Target, a bacterial PTS EIIA type-2 domain-containing protein: MHILNTTQIHFDFIEDSIKANTVEDIFQHVEAGLKNLDNKIRFRRIKKILRLGHEETSYTIGNGVAVLNAKTFGVNRKVIGFLRLSKPVDFKADDGKQCDLIAVILSPQNHGPLHLRRLSRVSRLLKDTKIVDKLREAEDVDVLKILLGSPDAADNSKEVAKAA

Starting binder, an 87-residue miniprotein: SAIAAFIAALIEMMKKEFEKKLKEAKGKAAEDLKLLYKIYKNGLKALLKNPFKTDEEKENEAIETAKVFLKLLKEILKEQKAKEAAQ

Folding the sequences together gives this model.
């Protein structure tokens, strides 16, 4: 049994119809999603880390998808979120495409290798053009929740979370 | 520094293994390998910069990170072979 390779990606929040003109606007929407989950989250530190990461490396993975991610003391457990924007925002992606599908992965500072595994699984899921096409075709947030919680999404990126 | 040199050596070893596996990969598998190499290389660079870890902690985490990366490369190619065999 390959328990370490069979886990489901659980999205703690999924938001649709997000209006943003800049990457900074997207950070503010991430703040709102985090506050709805847990009002103890120290968002100011998280925003600073995300901004620094954006300046130093690209969050984009192509085809209009960005994966915001950080290790931080601002969370005490992992948080994975998803935002669909009402219109694309410029992340200065290598492929020249603006991004309308945004994933967020926040891990406790001491989850180094686990953070990279979460990043890999989410990024591989959202690198799949069939999945991305379905996410863009979804009529509303309820369909997004079904697609992101579906066995097809889980099968591509399953991971057993028993050590978490 | 010694920890910087150690991490650079791990990244170079990971690059060589990535390039070997990339020659065997096609389509989605090749894209997954490129994605994983970028993620894990950048993860090691960020680990080096982490001000909250000792050099010993960085060394141990870097070794574990490289091990996981090499295992994932093999799994991606195994998935490719399994899909080809099922056709």
């Amino acid at each position: 049994m390959h328990i370490l390779n069979t886990t489901q990606i659980h999205f703690d929040f999924i938001e649709d119809s997000i209006k943003a003109n800049t990457v900074e606007d997207i950070f503010q929407h991430v703040e709102a999603g985090l506050k709805n989950l847990d009002n103890k989250i120290r968002f100011r530190r998280i925003k600073k880390i995300l901004r620094l990461g954006h300046e130093e490396t690209s969050y984009t993975i192509g085809n209009g998808v960005a994966v915001l991610n950080a290790k931080t003391f601002g969370v005490n457990r992992k948080v994975i979120g998803f935002l669909r924007l009402s219109k694309p925002v410029d992340f200065k992606a290598d492929d020249g495409k603006q991004c309308d599908l945004i994933a967020v992965i926040l891990s406790p500072q001491n989850h180094g290798p686990l953070h990279l595994r979460r990043l890999s699984r989410v990024s591989r899921l959202l690198k799949d053009t069939k999945i991305v096409d379905k996410l863009r075709e979804a009529e509303d947030v309820d369909v997004l929740k079904i697609l992101l919680g579906s066995p097809d999404a889980a099968d591509n990126s399953k991971e057993v979370a028993k050590a978490a | 520094s010694a920890i910087a040199a150690f991490i650079a050596a791990l990244i170079e070893m990971m690059k060589k293994e990535f390039e070997k596996k990339l020659k065997e990969a096609k389509g989605k598998a090749a894209e997954d390998l490129k994605l994983l190499y970028k993620i894990y290389k950048n993860g090691l660079k960020a680990l080096l910069k982490n001000p909250f870890k000792t050099d010993e902690e960085k060394e141990n985490e870097a070794i574990e990170t490289a091990k996981v990366f090499l295992k994932l490369l093999k799994e991606i190619l195994k998935e490719q072979k399994a899909k080809e065999a099922a056709q």

The site was mostly helical. One target helix presented P113, L116, R117, L119, S120, S123, R124 and K127, a mix of nonpolar surface and positive charge. Another carried R45, K48, I49, L52, G53 and E56, while K71 lay on a strand and F73 in a loop. All structures and outcomes described here were computed, and none was measured.

At the start, the binder's second helix laid L35, L36, I39 and Y40 along the target's L116 to R124 stretch, and its loop residue F52 rested on target F73. Salt bridges joined binder D32 and E79 to target R124, binder K49 to target E56, and binder E61 to target K71. Each design edited the best design so far and was compared with it.

Given E31L+L35Q+K49E, the binder was predicted to bind far worse. No reliable pose emerged. Binder E31 had only grazed target K127, but L35 had packed against target S123 and R124, and K49 had paired with target E56. A polar glutamine in that packing spot or an acid facing E56 could each have been costly.

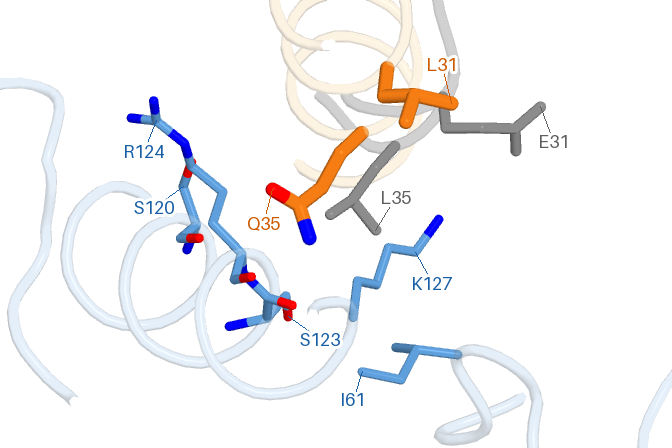
L35Q and E31L near target S123, R124 and K127, with old side chains gray, new ones orange and target residues blue. Here and below, any dashes link polar atoms that lie close in one sampled model; some don't hold up in repeat predictions, and the text doesn't count them.

After I39F, predicted binding was much looser. The isoleucine in the second helix had sat against target L119 and S120, and with phenylalanine the binder could not be placed with confidence. Both side chains are hydrophobic, so the rigid ring was probably too bulky or the wrong shape.

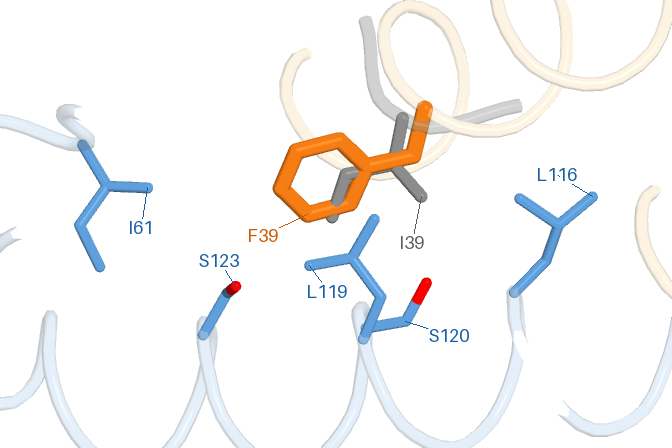
I39F with target I61, L116, L119, S120 and S123.

Under E61K, modelled binding was far worse. Binder E61, in the third helix, had bridged to target K71 and touched P113. The variant had no dependable pose, plausibly because an attraction to that lysine had become a repulsion.

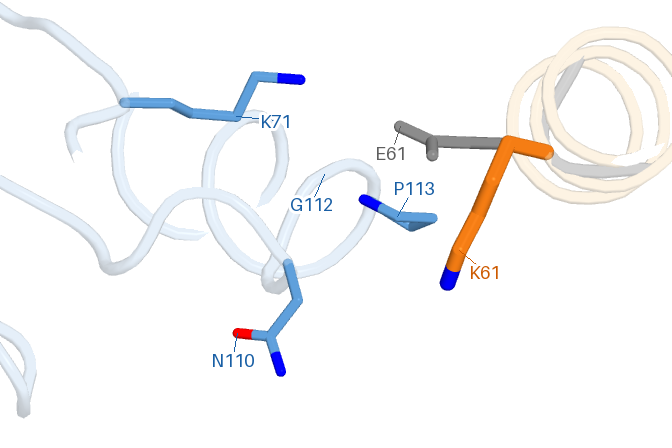
E61K, laid onto the earlier design's pose, with target K71, N110, G112 and P113.

The N42S+E61L+E79Q variant was predicted to be a much weaker binder. Its placement was also uncertain. Binder N42 had only brushed target T57, whereas E61 and E79 had paired with target K71 and R124. Neutralizing those acids was the likelier cause, though the edits could not be separated.

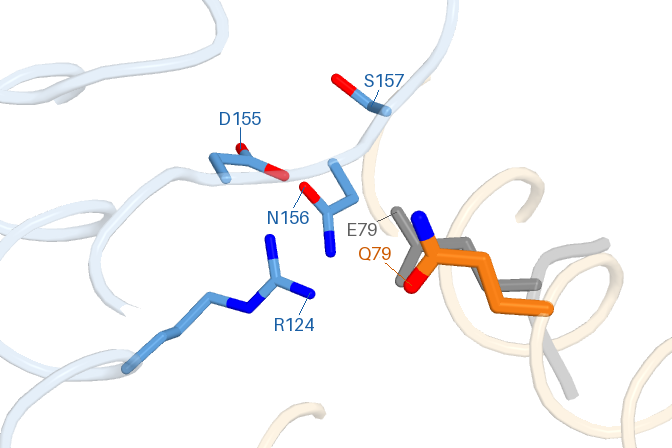
E79Q with target R124, D155, N156 and S157.

Given K71E, the binder was expected to bind better, and this became the best design so far. Neither lysine nor glutamate at this third-helix position touched the target steadily, so contacts did not explain the gain. A more negative binder may simply have suited a site rich in arginine and lysine.

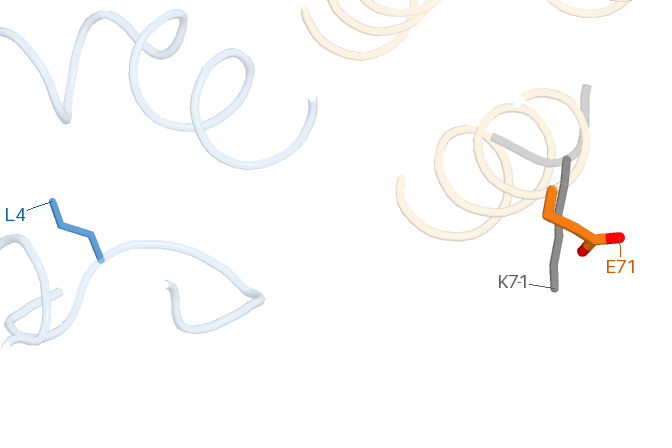
Binder K71E with target L4.

After F52I+I76W+E79M, computed binding was far looser. Binder F52 had rested on target F73, while I76 and E79 had held target R124 by packing and by charge. With a ring removed from the loop, and bulk added and charge lost beside R124, no convincing pose remained.

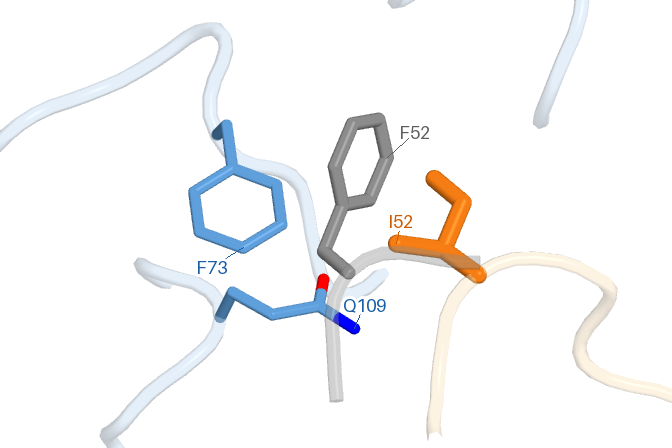
F52I with target F73 and Q109.

Under L36E+T65I+L72F, predicted binding was worse. Binder E36 hydrogen-bonded to target S120, where leucine had packed. I65 settled onto target P113 and L116, which threonine had only skimmed, and F72 newly reached target L4. Elsewhere, binder L35 gained target K127 but I76 left R124. New contacts at the edited positions did not add up to a better interface.

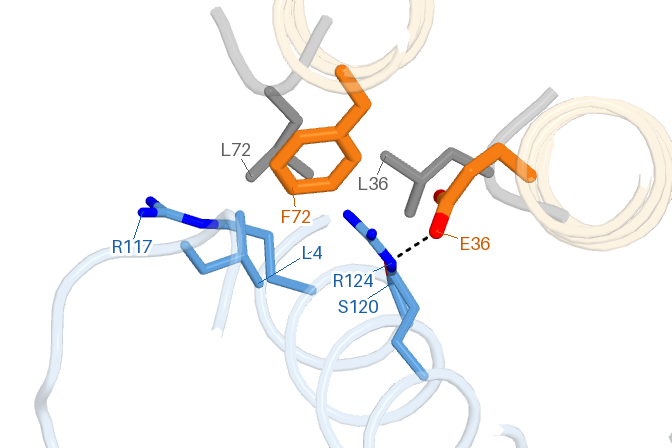
L72F and L36E with target L4, R117, S120 and R124.

The L36R variant was modelled as a far weaker binder. The arginine still packed on target S120 and added a hydrogen bond to it, but brought positive charge close to target R124. The binder shifted, I76 and E79 lost R124, and E61 left target P113. Repulsion probably contributed, although the previous design gave no sign that the opposite charge was welcome here.

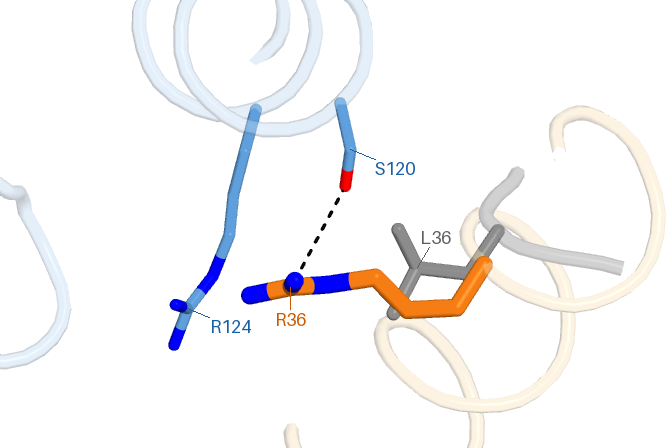
L36R with target S120 and R124.

Given A46V, the binder was predicted to bind far better, and the edit was kept alongside K71E. Alanine, in the second helix, had made no steady contact, whereas valine packed on target G53. Glycine leaves room on a helix surface, which a small branched side chain could plausibly fill.

The binder also moved. Its L35 gained target I61 and K127, and its K38 hydrogen-bonded to the backbone of target T60. Binder F52 left target F73 for R45, K48 and I49, and binder E61 let go of target K71 and P113. The gain may have owed as much to this new seating as to the valine's own contact.

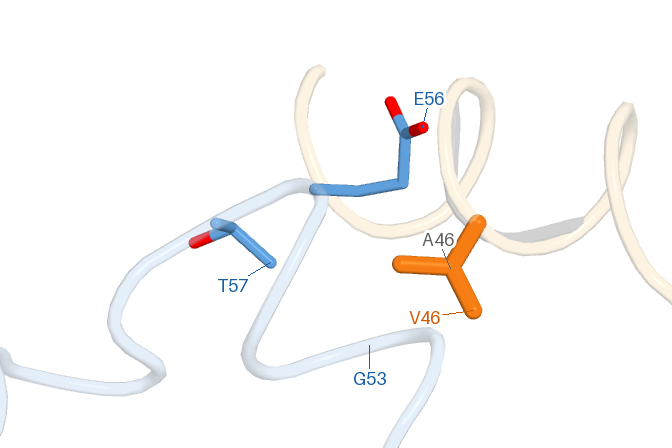
A46V with target G53, E56 and T57, the old binder laid onto the new pose.

After F52I+E57M+E75D, binding was expected to be much looser. The pose shifted, and binder I52 lay on target F73 instead of the R45, K48 and I49 patch. In the third helix, M57 lost the glutamate's contact with F73, and D75 lost the salt bridge to target R117. Aspartate keeps the charge but is a carbon shorter, so it may have lacked the reach.

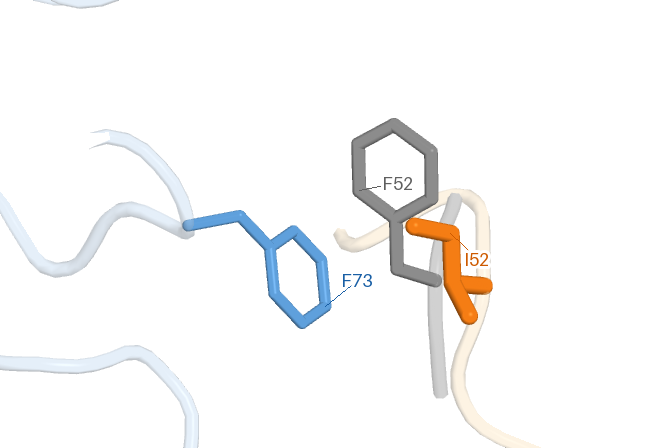
F52I with target F73, the old binder laid onto the new pose.

Under N50F+E57Q+E79D, computed binding was far worse. Binder N50, in the loop, had grazed target I49 and L52, while F50 packed on target Q109 in an altered pose. Q57 no longer touched target F73, and D79 failed to bridge to R124, again suggesting too short an acid. Binder L35 also lost target I61 and K127.

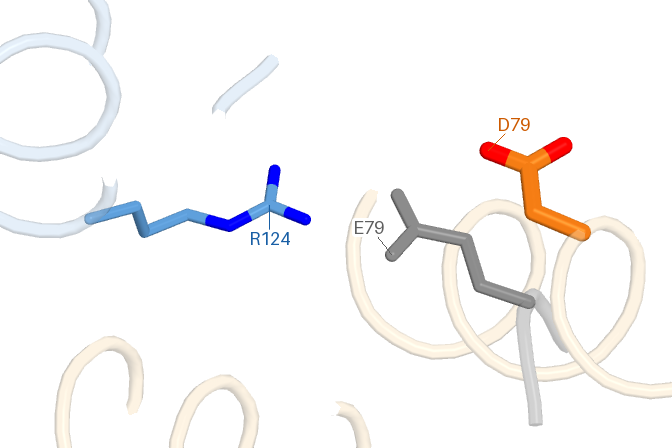
E79D with target R124.

The V46K+E64L+E79R variant came out as a much weaker binder in the prediction. Binder K46 only skimmed target E56 and T57, giving up the valine's fit against G53. L64 kept target P113 but lost G112 and the salt bridge to target K71. R79 faced target R124 with a like charge, and the binder shifted. Any of these edits could have hurt.

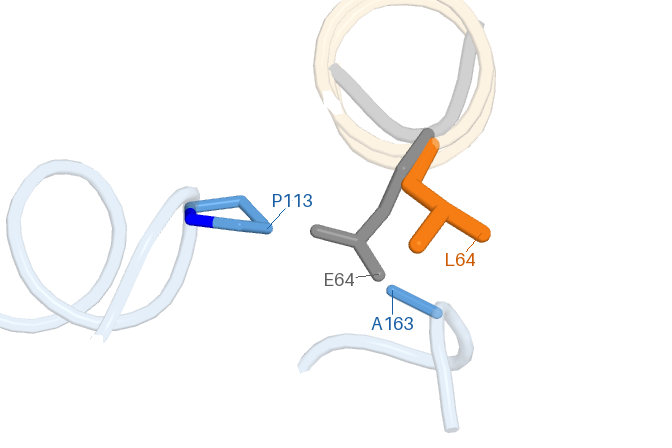
E64L with target P113 and A163, the old binder laid onto the new pose.

Given F52W+E75Q+E79D, the binder was expected to bind far worse. The pose changed, and tryptophan, like isoleucine before it, ended up on target F73. Binder Q75 and D79 lost the salt bridges to target R117 and R124. Binder E61 regained target K71, as in the preceding three designs, but this evidently did not compensate.

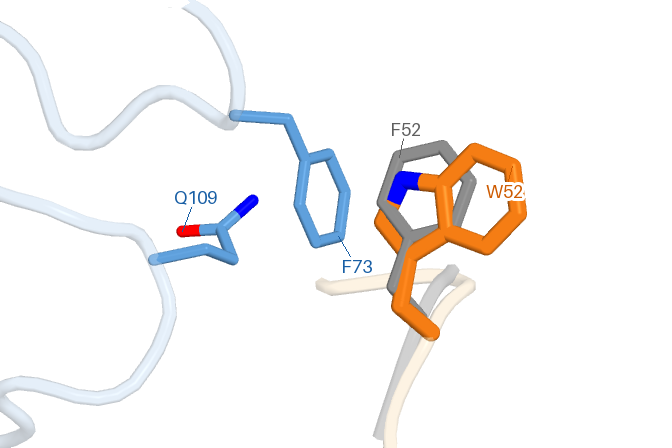
F52W with target F73 and Q109, the old binder laid onto the new pose.

After E79W, modelled binding was much looser. Tryptophan packed on target K158 in place of the salt bridge to R124. As the binder moved, L35 lost target I61 and K38 lost its pairing with target D94. This lone edit showed that position 79 mattered in itself, probably through its charge pair.

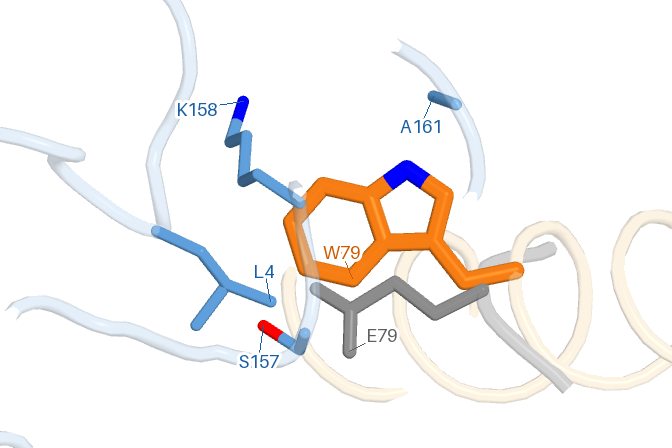
E79W with target L4, S157, K158 and A161, the old binder laid onto the new pose.

Under E75R, predicted binding was far worse. The salt bridge to target R117 gave way to arginine near arginine, and repulsion likely helped displace the binder. Its L35 lost target I61 and K127, and its K38 lost the backbone of T60, undoing contacts that had arrived with A46V.

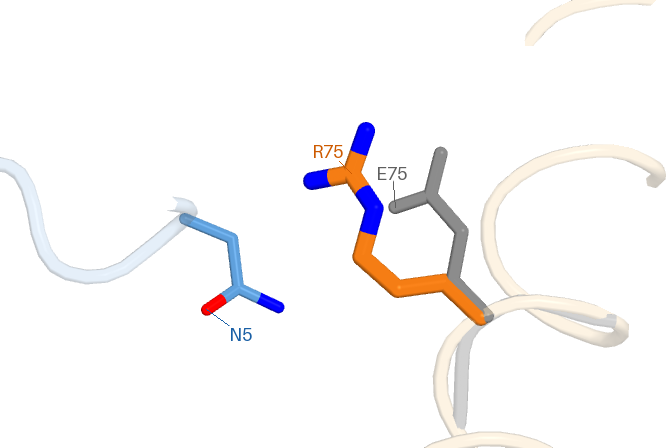
E75R with target N5, the old binder laid onto the new pose.

The L35W variant was computed to be a weaker binder. Tryptophan kept target S123, R124 and K127 but missed I61. Binder N42 and V46 picked up contacts around target E56 to S58, while D32 and L36 stopped packing on target R124 and S120. The large ring seemed to fit less neatly than leucine and to disturb its neighbors.

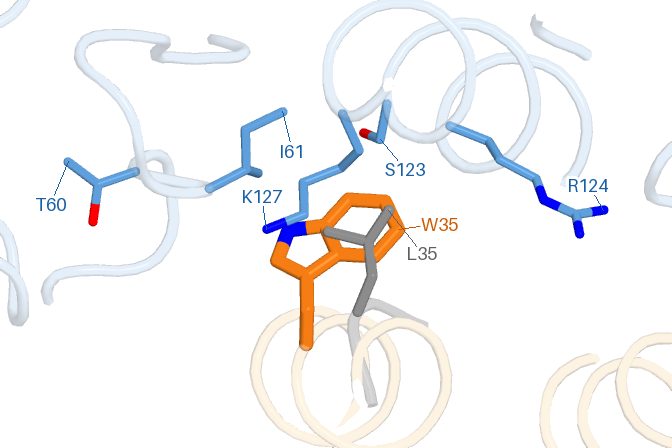
L35W with target T60, I61, S123, R124 and K127.

Given K28R+N42G+L48A, the binder was predicted to bind better, and all three second-helix edits were kept. Binder R28 grazed target D128 where lysine had grazed R124. G42 gave up packing on target T57 and only brushed S58, and position 48 made no steady contact before or after.

Elsewhere, binder K38 gained a hydrogen bond to target T60, K53 packed on F73 and L72 on L116, while binder L36 lost target S120 and Y40 lost L116. Smaller side chains may have let the helix settle differently, but no single edit could be credited.

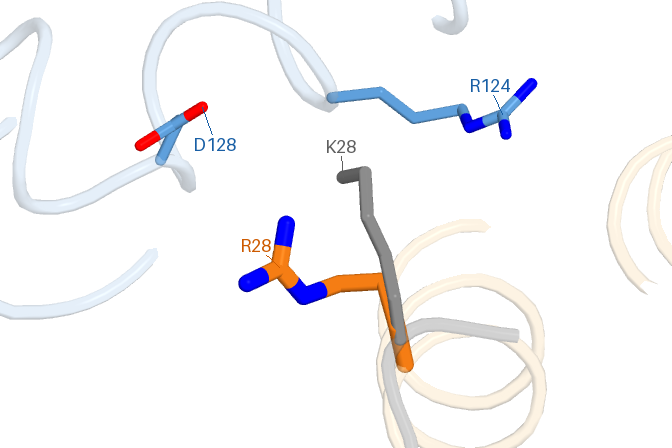
K28R with target R124 and D128.

After L72G, expected binding was far looser. The leucine, in the third helix, had packed on target L116 and R117, and glycine touched neither. The pose shifted, breaking binder K38's links to target T60 and D94. Glycine removed a hydrophobic contact and may also have made the helix less stable.

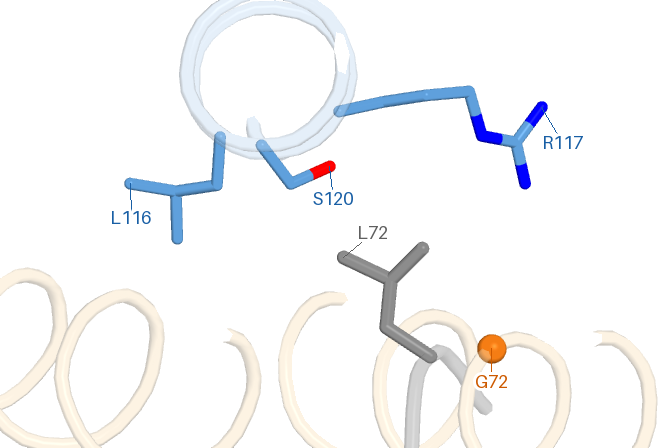
L72G with target L116, R117 and S120.

The best design overall carried K28R+N42G+A46V+L48A+K71E. It had a confidently modelled interface and was predicted to bind far better than the starting binder.

Final binder: SAIAAFIAALIEMMKKEFEKKLKEAKGRAAEDLKLLYKIYKGGLKVLAKNPFKTDEEKENEAIETAKVFLELLKEILKEQKAKEAAQ

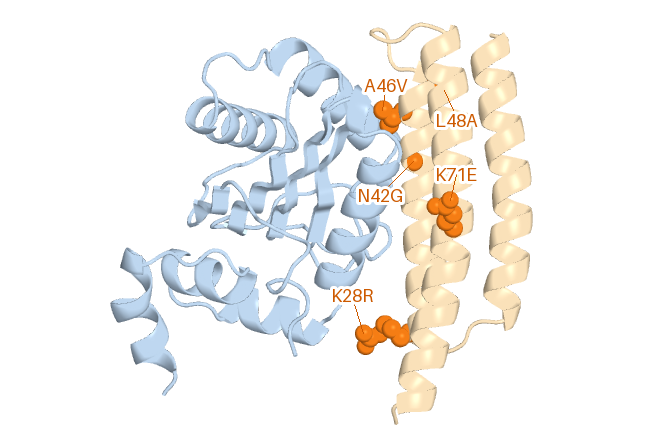
The whole final complex, with the target pale blue, the binder pale orange and side chains that differ from the start as orange spheres.

The predictions favored a binder that met this target's positive charges with acids. In the final model, binder E71 and E75 paired with target R117, D32 and E79 with R124, and E61 and E64 with target K71. Glutamate was favored at 75 and 79, where aspartate made no steady contact in the combinations tried. Binder lysines served where the target was acidic, K38 at D94 and K49 at E56.

Packing favored moderate aliphatic side chains: binder L35 against target I61 and S123 to K127, I39 on L119, L72 on L116 and R117, and V46 beside the helix bearing L52 and G53. Binder F52 lay on target R45, K48 and I49, though it was only ever replaced together with other residues.

The predictions weighed against positive charge at binder positions 36, 61 and 75, large rings at 35, 39 and 79, and glycine at 72. They favored preserving the overall seating, since a new local contact often came with losses elsewhere.